Student: What is the target, and where does the binder sit?

Tutor: It is HPr, a phosphocarrier protein from Bacillota. The site spans strands, a helix and nearby loops. Every structure and outcome we discuss is computed, not measured.

Student: The target sequence is: MVEEKVVLDNDIGLMGRPAANFIQTAKKFLADVYLERDHKVFNGKSIMSVLSMGAGKGAKFTLRTDGPDEKEALEALLTYLKHDITLY

The starting antibody Fv, numbered sequentially along each chain, is: VH: EVQLVESGGGLVQPGGSLRLSCAASGFTYKYPRIHWVRQAPGKGLEWVASIKPAIGRTSYADSVKGRFTISADTSKNTAYLQMNSLRAEDTAVYYCARQDRGVRKYGDDNDKEKRYWGQGTLVTVSS VL: DIQMTQSPSSLSASVGDRVTITCRASQSIRNYLAWYQQKPGKAPKLLIYSASNLQSGVPSRFSGSRSGTDFTLTISSLQPEDFATYYCQQLYGPPFTFGQGTKVEIK

A model of the two together, with the target as the first chain:
């Protein structure tokens, strides 16, 4: 399992279309995706779980991936959150 | 000290049901995968089912799909195997196995894994 | 499903011999392979994880290697306590299949 900390910098955070696009990216990988915020764990492949996290602009959470392609999954999701989230 | 203890095995008639328990104690790792692995008398190891309790994701061997259900109660640190429609070929020692892969930072090459096994519980399916 | 073909099914060797056990995966599993030792009446014990990583507390005479889809467990100098059955298991994806096992008997 690999992890990295995330701070959201886009206007609406990980909600709406940004959340849907995150899920679409996450589902390309075999690895499970975990989001942890305020000691609660969320399934990063479930749109309802990600939306329930309520992560707006400036939200901090830990991204974790666990599976055979966990490094590739983490890198793609970090790239999305850091660079591509503002394009949508 | 960490420990896994299986319970719930016994003698049951074909078509019957049993529920196995795997009680974990002393673990601090939060993201395990829990497996059930069985071994028929004089035979090799057969993977049966697994669960990631933190997200509830399950998987099953084809030989048990639709008959067995794996679950977990994280508040009790216990995993379960509900076995329905039991057959003679389900006769085996059932082991609980816990896989702790550990958490590392991206770019840390030190992959560490721990594997824990219970002592097993015998299930006998016979008329 | 990923099938694990383990060989030999049994072997007999003397103390001090070099013993080699192989598993072949039916498709790529990268390095997601574990080796276990099981003694009669006991649960399996992890020896090797991720194809080549020696588990803490396991003697250094045990080693694992990978060449493509072929995986090898080696015991460099067999000891009397190494009488056991050995299994590989792939952990790439479910179903998490085992090899058939190799029984090692000490002469």
């Amino acid at each position: 399992m690999v992890e990295e900390k995330v701070v959201l910098d886009n206007d609406i955070g990980l909600m709406g279309r940004p959340a849907a696009n995150f899920i679409q990216t996450a589902k390309k990988f075999l690895a499970d995706v975990y989001l942890e915020r305020d000691h609660k764990v969320f399934n990063g492949k479930s749109i309802m779980s990600v939306l329930s996290m309520g992560a707006g602009k400036g939200a901090k959470f830990t991204l974790r991936t666990d599976g055979p392609d966990e490094k590739e999954a983490l890198e793609a999701l970090l790239t999305y959150l850091k660079h591509d989230i503002t394009l949508y | 000290e960490v420990q896994l203890v299986e319970s719930g095995g016994g003698l049951v008639q074909p078509g019957g049901s049993l529920r196995l328990s795997c009680a974990a104690s002393g673990f601090t790792y939060k993201y395990p995968r829990i497996h059930w692995v069985r071994q028929a008398p004089g035979k090799g190891l057969e993977w049966v089912a697994s669960i990631k309790p933190a997200i509830g994701r399950t998987s099953y061997a084809d030989s048990v799909k639709g008959r067995f259900t794996i679950s977990a109660d994280t508040s009790k640190n216990t995993a379960y195997l509900q076995m329905n429609s039991l057959r003679a070929e389900d006769t085996a020692v059932y082991y609980c196995a816990r896989q702790d892969r550990g958490v590392r930072k991206y770019g840390d090459d030190n992959d560490k894994e721990k594997r824990y096994w219970g002592q097993g519980t015998l299930v006998t399916v016979s008329s | 499903d990923i099938q694990m073909t383990q060989s030999p099914s049994s072997l007999s060797a003397s103390v001090g011999d070099r013993v080699t056990i192989t598993c072949r995966a039916s498709q790529s599993i990268r390095n997601y392979l574990a080796w276990y030792q099981q003694k009669p009446g006991k649960a399996p014990k992890l020896l090797i994880y991720s194809a080549s990583n020696l588990q803490s507390g396991v003697p250094s005479r045990f080693s694992g290697s990978r060449s493509g889809t072929d995986f090898t467990l080696t015991i460099s100098s067999l000891q009397p306590e190494d009488f056991a059955t050995y299994y590989c298991q792939q952990l790439y994806g479910p179903p998490f299949t085992f090899g058939q096992g190799t029984k090692v008997e000490i002469k």

The first trial makes heavy Y29G, heavy Y106K and light R30N. Y29 grazes target M1, Y106 contacts E3, K71 and L74, and R30 bonds to P68 and E72. Is predicted affinity enhanced?

Tutor: No, diminished, so the start remains our reference, the best design so far. K106 gains a salt bridge to target E75 but leaves K71, G29 loses touch, and N30 gives up both bonds. Those losses may outweigh the gain.

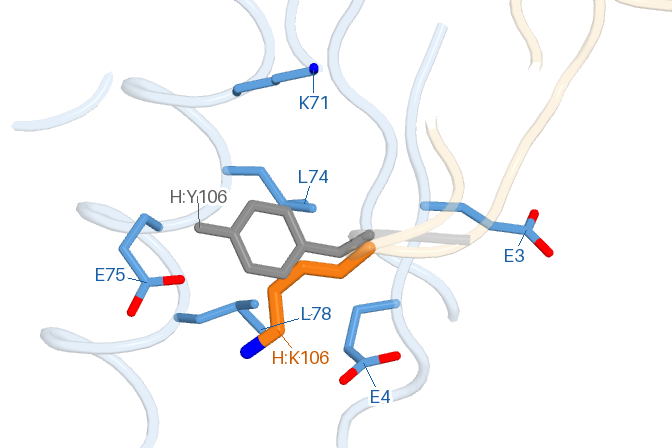
Heavy Y106K near target E3, K71, L74 and E75, with the old side chain gray, the new orange and the target blue. Throughout, dashed lines are the polar contacts of just the one model drawn; the discussion ignores those that don't recur across predictions.

Student: Next come heavy I55M, heavy G102L and light Y32G. I55 rests on target D32, Y34 and N43, G102 bonds to M1's backbone, and Y32 holds P68. Is the model stickier?

Tutor: No, about equally sticky, so the reference stays. M55 still covers Y34 and N43, while L102 only brushes M1 and G32 lets go. Light R30 now leans on P68, perhaps compensating.

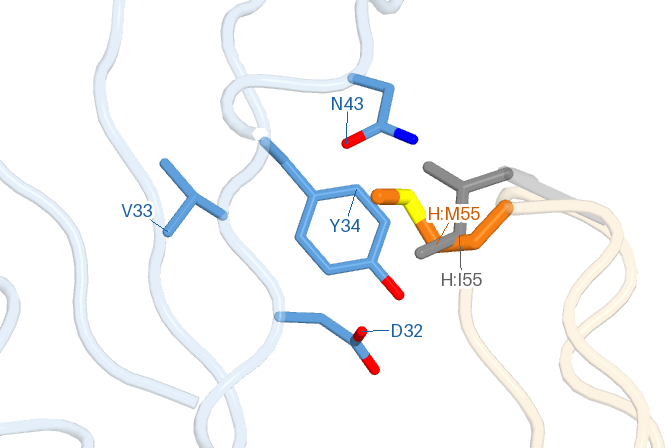
Heavy I55M beside target D32, Y34 and N43.

Student: Would heavy I55H, heavy R57Y and light Y32Q mature predicted affinity? Besides the contacts of I55 and Y32, this involves R57's salt bridge to target D32.

Tutor: No, they erode it sharply. The pose shifts, and although H55 hydrogen-bonds to Y34, Y57 hardly reaches D32. Losing that charge pair is a plausible cause, but it isn't isolated.

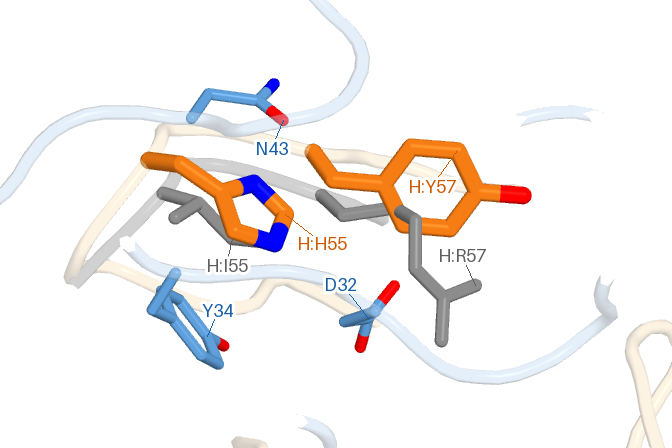
Heavy I55H and R57Y with target D32, Y34 and N43.

Student: Take heavy Y31R, I55A and K105G. Y31 lies against target M1, Y34, V41 and R64 and hydrogen-bonds to E36 and R64. I55 shares Y34, and K105 pairs with E4. Is computed affinity enhanced?

Tutor: No, greatly diminished, with no reliable placement. Removing hydrophobic cover from both sides of Y34 may be responsible.

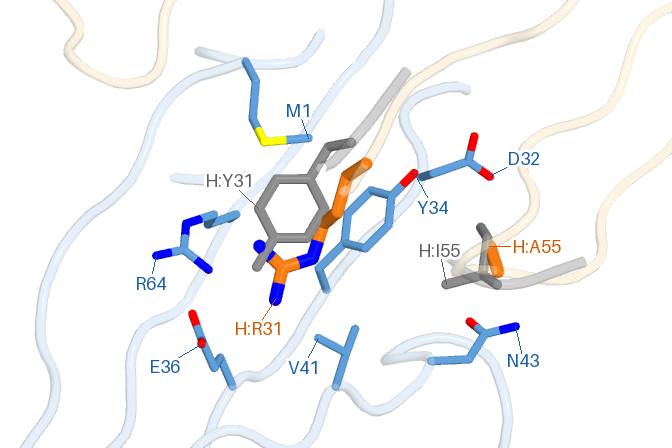
Heavy Y31R and I55A, laid onto the earlier pose, near target M1, Y34, V41 and R64.

Student: What about heavy K105R and Y106R, in CDR-H3? K105 pairs with target E4, while Y106 bonds to E3's backbone and touches K71 and L74. Is the prediction stickier?

Tutor: Yes, stickier, and this becomes the reference. R105 only skims E3. R106 keeps the backbone bond, lies along L74 and L78, and bridges E4 and E75, despite nearby K82. Arginine's long stem and charged tip seem to suit leucines flanked by acids, though the changes share the credit.

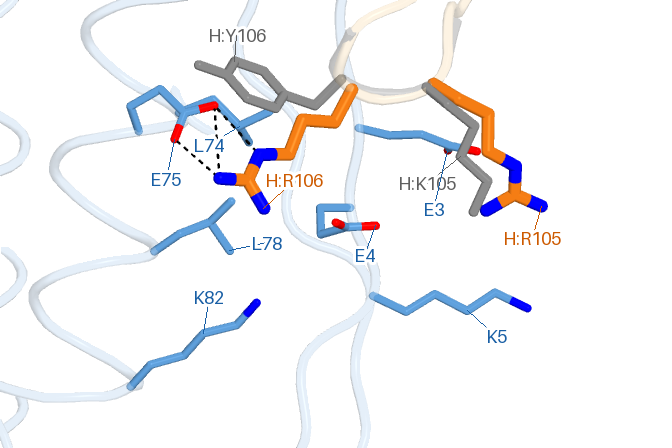
Heavy Y106R and K105R among target E3, E4, L74, E75 and L78.

Student: Now heavy Y31E, I55L and R101T. Y31 and I55 flank target Y34, and R101 pairs with D66 and E70. Does modelled affinity mature?

Tutor: No, it erodes badly, and no trustworthy pose emerges. Adding an acid and removing a base probably both clash with this acidic surface.

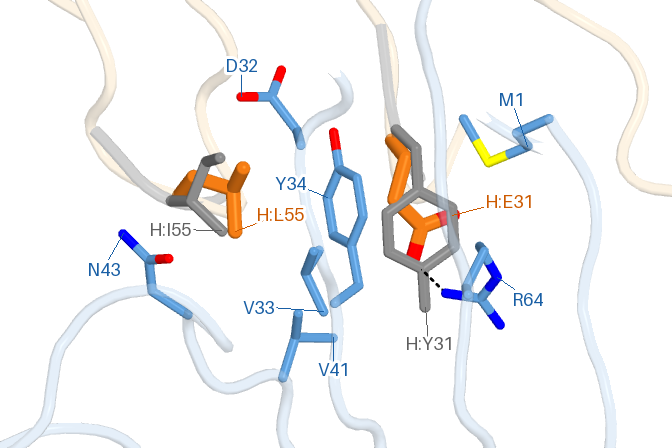
Heavy Y31E and I55L near target M1, Y34, V41 and N43.

Student: Does heavy R106D alone, replacing the partner of target E4 and E75, enhance predicted affinity?

Tutor: No, it is greatly diminished. D106 makes no lasting contact, and heavy V103 and R104 lose contacts along the target's first strand. The glutamates likely repel aspartate, loosening the loop.

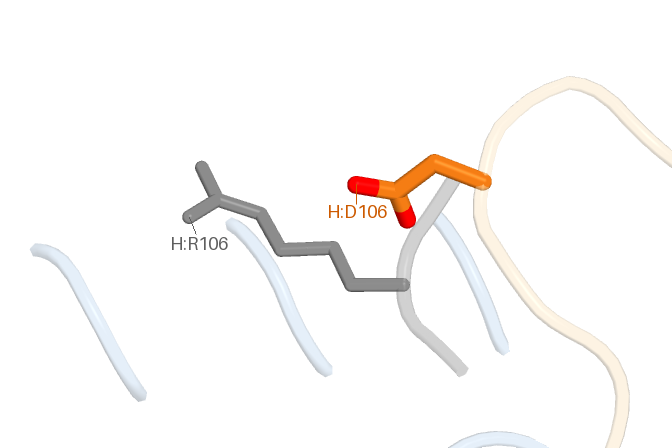
Heavy R106D, with the old binder laid onto the new pose and no target residue close enough to draw.

Student: Light Y32 touches target P68 and hydrogen-bonds to the backbone of G67 and P68. Is Y32W predicted to be stickier?

Tutor: Yes, stickier, giving a new reference. W32 drops the hydrogen bonds and lies against both residues. Its broader ring may fit this loop well, though contacts alone don't establish why.

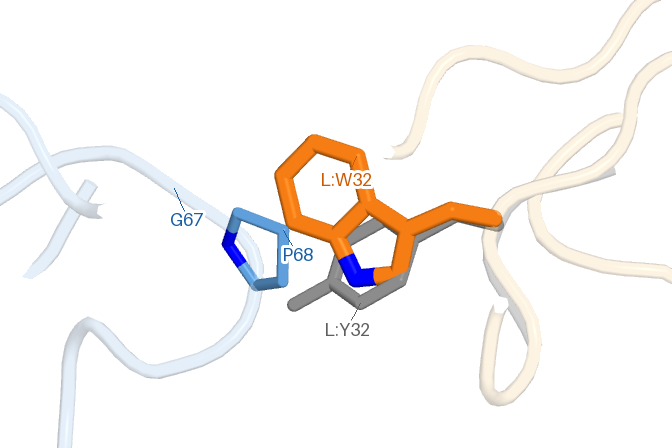
Light Y32W against target G67 and P68.

Student: Consider heavy G102Y, heavy V103I and light W32S. G102 bonds to target M1, V103 touches M1 and E3, and W32 covers G67 and P68. Does computed affinity mature?

Tutor: Yes, it matures, and all three carry forward. I103 additionally reaches R64, and light R30 settles against D69. Yet Y102 only grazes M1, and S32 scarcely meets P68. Isoleucine's extra bulk may help, but no change is isolated, and a ring at light 32 appears dispensable.

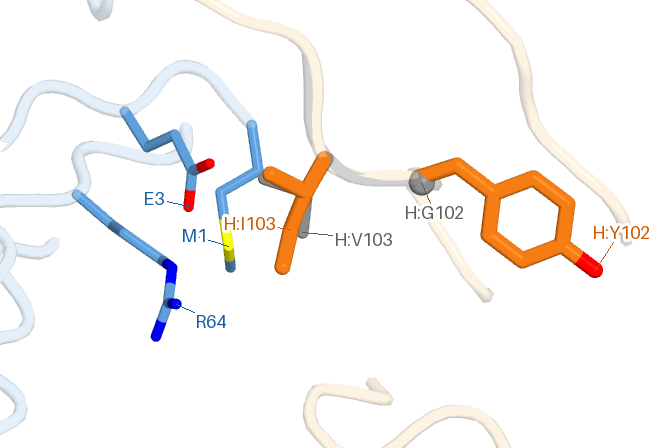
Heavy V103I and G102Y beside target M1, E3 and R64.

Student: Next are heavy Y31E, R101T and R106N. Y31 covers the patch around target Y34, R101 bridges D66 and E70, and R106 bridges E4 and E75. Is predicted affinity enhanced?

Tutor: No, greatly diminished, without a dependable pose. Every change makes the binder less positive, which probably suits these acids poorly.

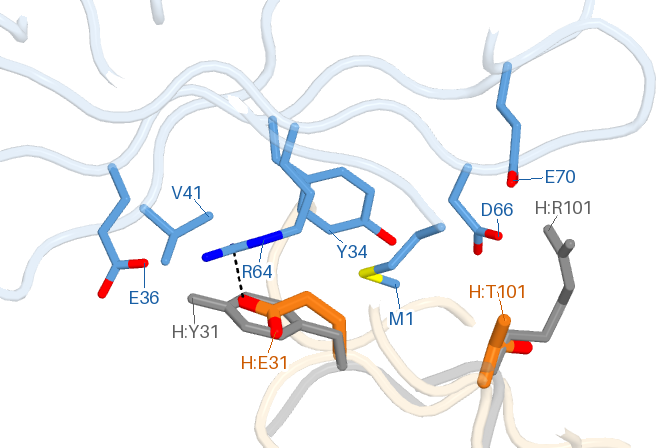
Heavy Y31E and R101T near target Y34, E36, D66 and E70.

Student: Do heavy R101L and R106Q, replacing those same acid-pairing arginines, make the model stickier?

Tutor: No, far less sticky. L101 touches target M1 and D66, and Q106 keeps only L74. Heavy K30 and R33 pick up salt bridges to E36 and D66, but apparently cannot replace the lost ones.

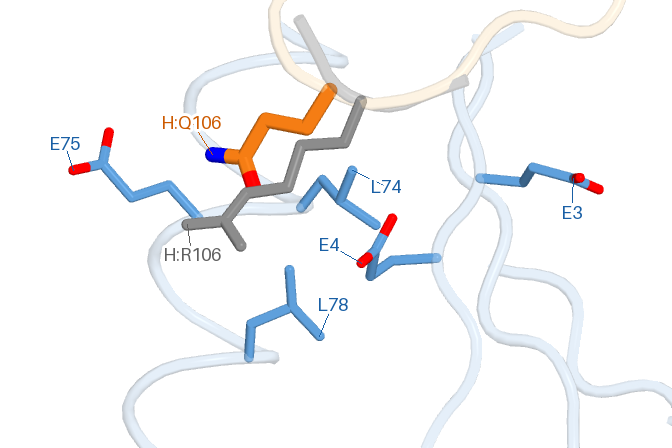
Heavy R106Q near target E4, L74 and E75.

Student: Would heavy Y31L mature predicted affinity? The tyrosine covers target M1, Y34 and V41 and bonds to E36 and R64.

Tutor: No, it stays flat, and Y31 is retained. Leucine covers M1, Y34 and V41 without the hydrogen bonds, suggesting that hydrophobic packing matters most here.

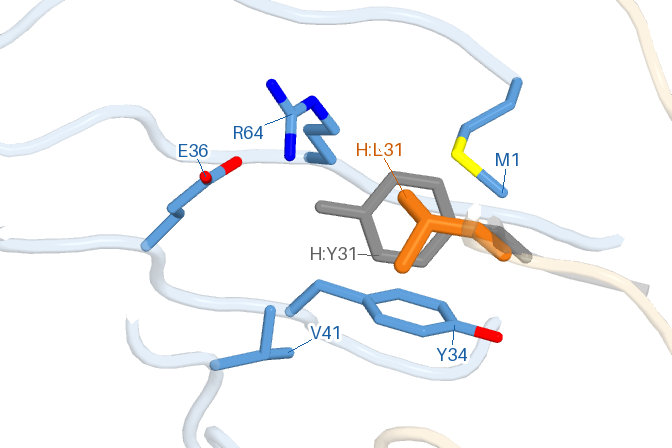
Heavy Y31L among target M1, Y34, E36, V41 and R64.

Student: Heavy R57 forms a salt bridge with target D32. Does R57K enhance computed affinity?

Tutor: No, it is comparable, so R57 stays. Lysine makes the same bridge, so either positive side chain seems to serve.

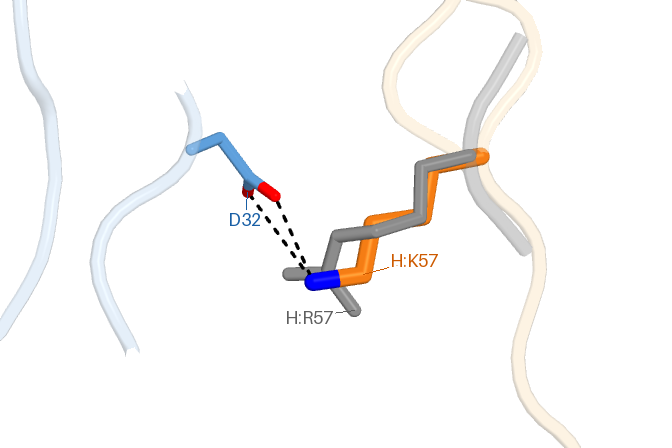
Heavy R57K beside target D32.

Student: Take heavy R101W and R104F. R101 pairs with target D66 and E70. R104 also pairs with E70, touches V2 and bonds to the backbone of M1 and E3. Is the prediction stickier?

Tutor: No, much less sticky, with no credible placement. Aromatic rings cannot supply those salt bridges, and their bulk may crowd the loop.

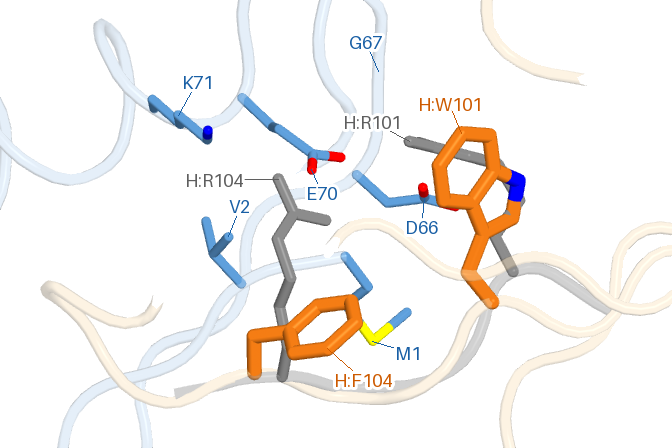
Heavy R104F and R101W near target M1, V2, D66 and E70.

Student: And heavy Y31F, R104K and R106K? Y31 sits by target Y34, R104 pairs with E70, and R106 with E4 and E75. Does modelled affinity mature?

Tutor: No, it stays flat, and the reference stands. F31 keeps the packing and K104 the E70 bridge, but K106 has no stable contact. The contacts don't explain why that costs so little, although the charges are preserved and heavy K30 gains a bridge to E36.

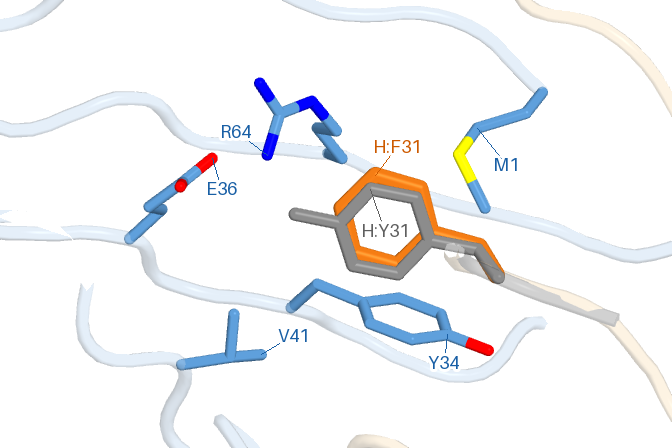
Heavy Y31F among target M1, Y34, V41 and R64.

Student: Which design is best overall?

Tutor: The one carrying heavy G102Y, V103I, K105R and Y106R with light Y32S. It is predicted to bind far better than the start, with a confidently modelled interface.

Its sequence is: VH: EVQLVESGGGLVQPGGSLRLSCAASGFTYKYPRIHWVRQAPGKGLEWVASIKPAIGRTSYADSVKGRFTISADTSKNTAYLQMNSLRAEDTAVYYCARQDRYIRRRGDDNDKEKRYWGQGTLVTVSS VL: DIQMTQSPSSLSASVGDRVTITCRASQSIRNSLAWYQQKPGKAPKLLIYSASNLQSGVPSRFSGSRSGTDFTLTISSLQPEDFATYYCQQLYGPPFTFGQGTKVEIK

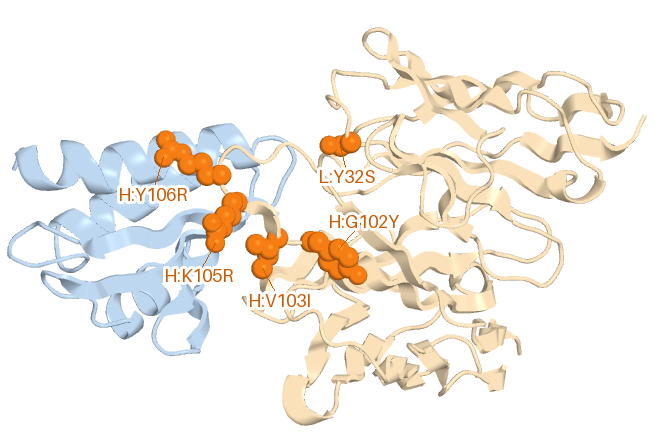
The final complex, with the target pale blue, the binder pale orange and side chains that differ from the start as orange spheres.

Student: So what does this target want?

Tutor: The predictions favor positive side chains facing its acids: heavy 57 at D32, heavy 101 and 104 around D66 and E70, and heavy 106 at E4 and E75. Arginine fits all four, and lysine substitutes most clearly at 57. Heavy K52 and light R30 add salt bridges, while CDR-H3 pairs with the backbone of the target's first strand.

They also favor hydrophobic side chains at heavy 31, 55 and 103, covering the area around target M1, Y34 and V41. Light 32 can be large or small. Avoid aspartate at heavy 106 and, judging from combined changes, charge at heavy 31 or neutralizing the arginines that face the acids.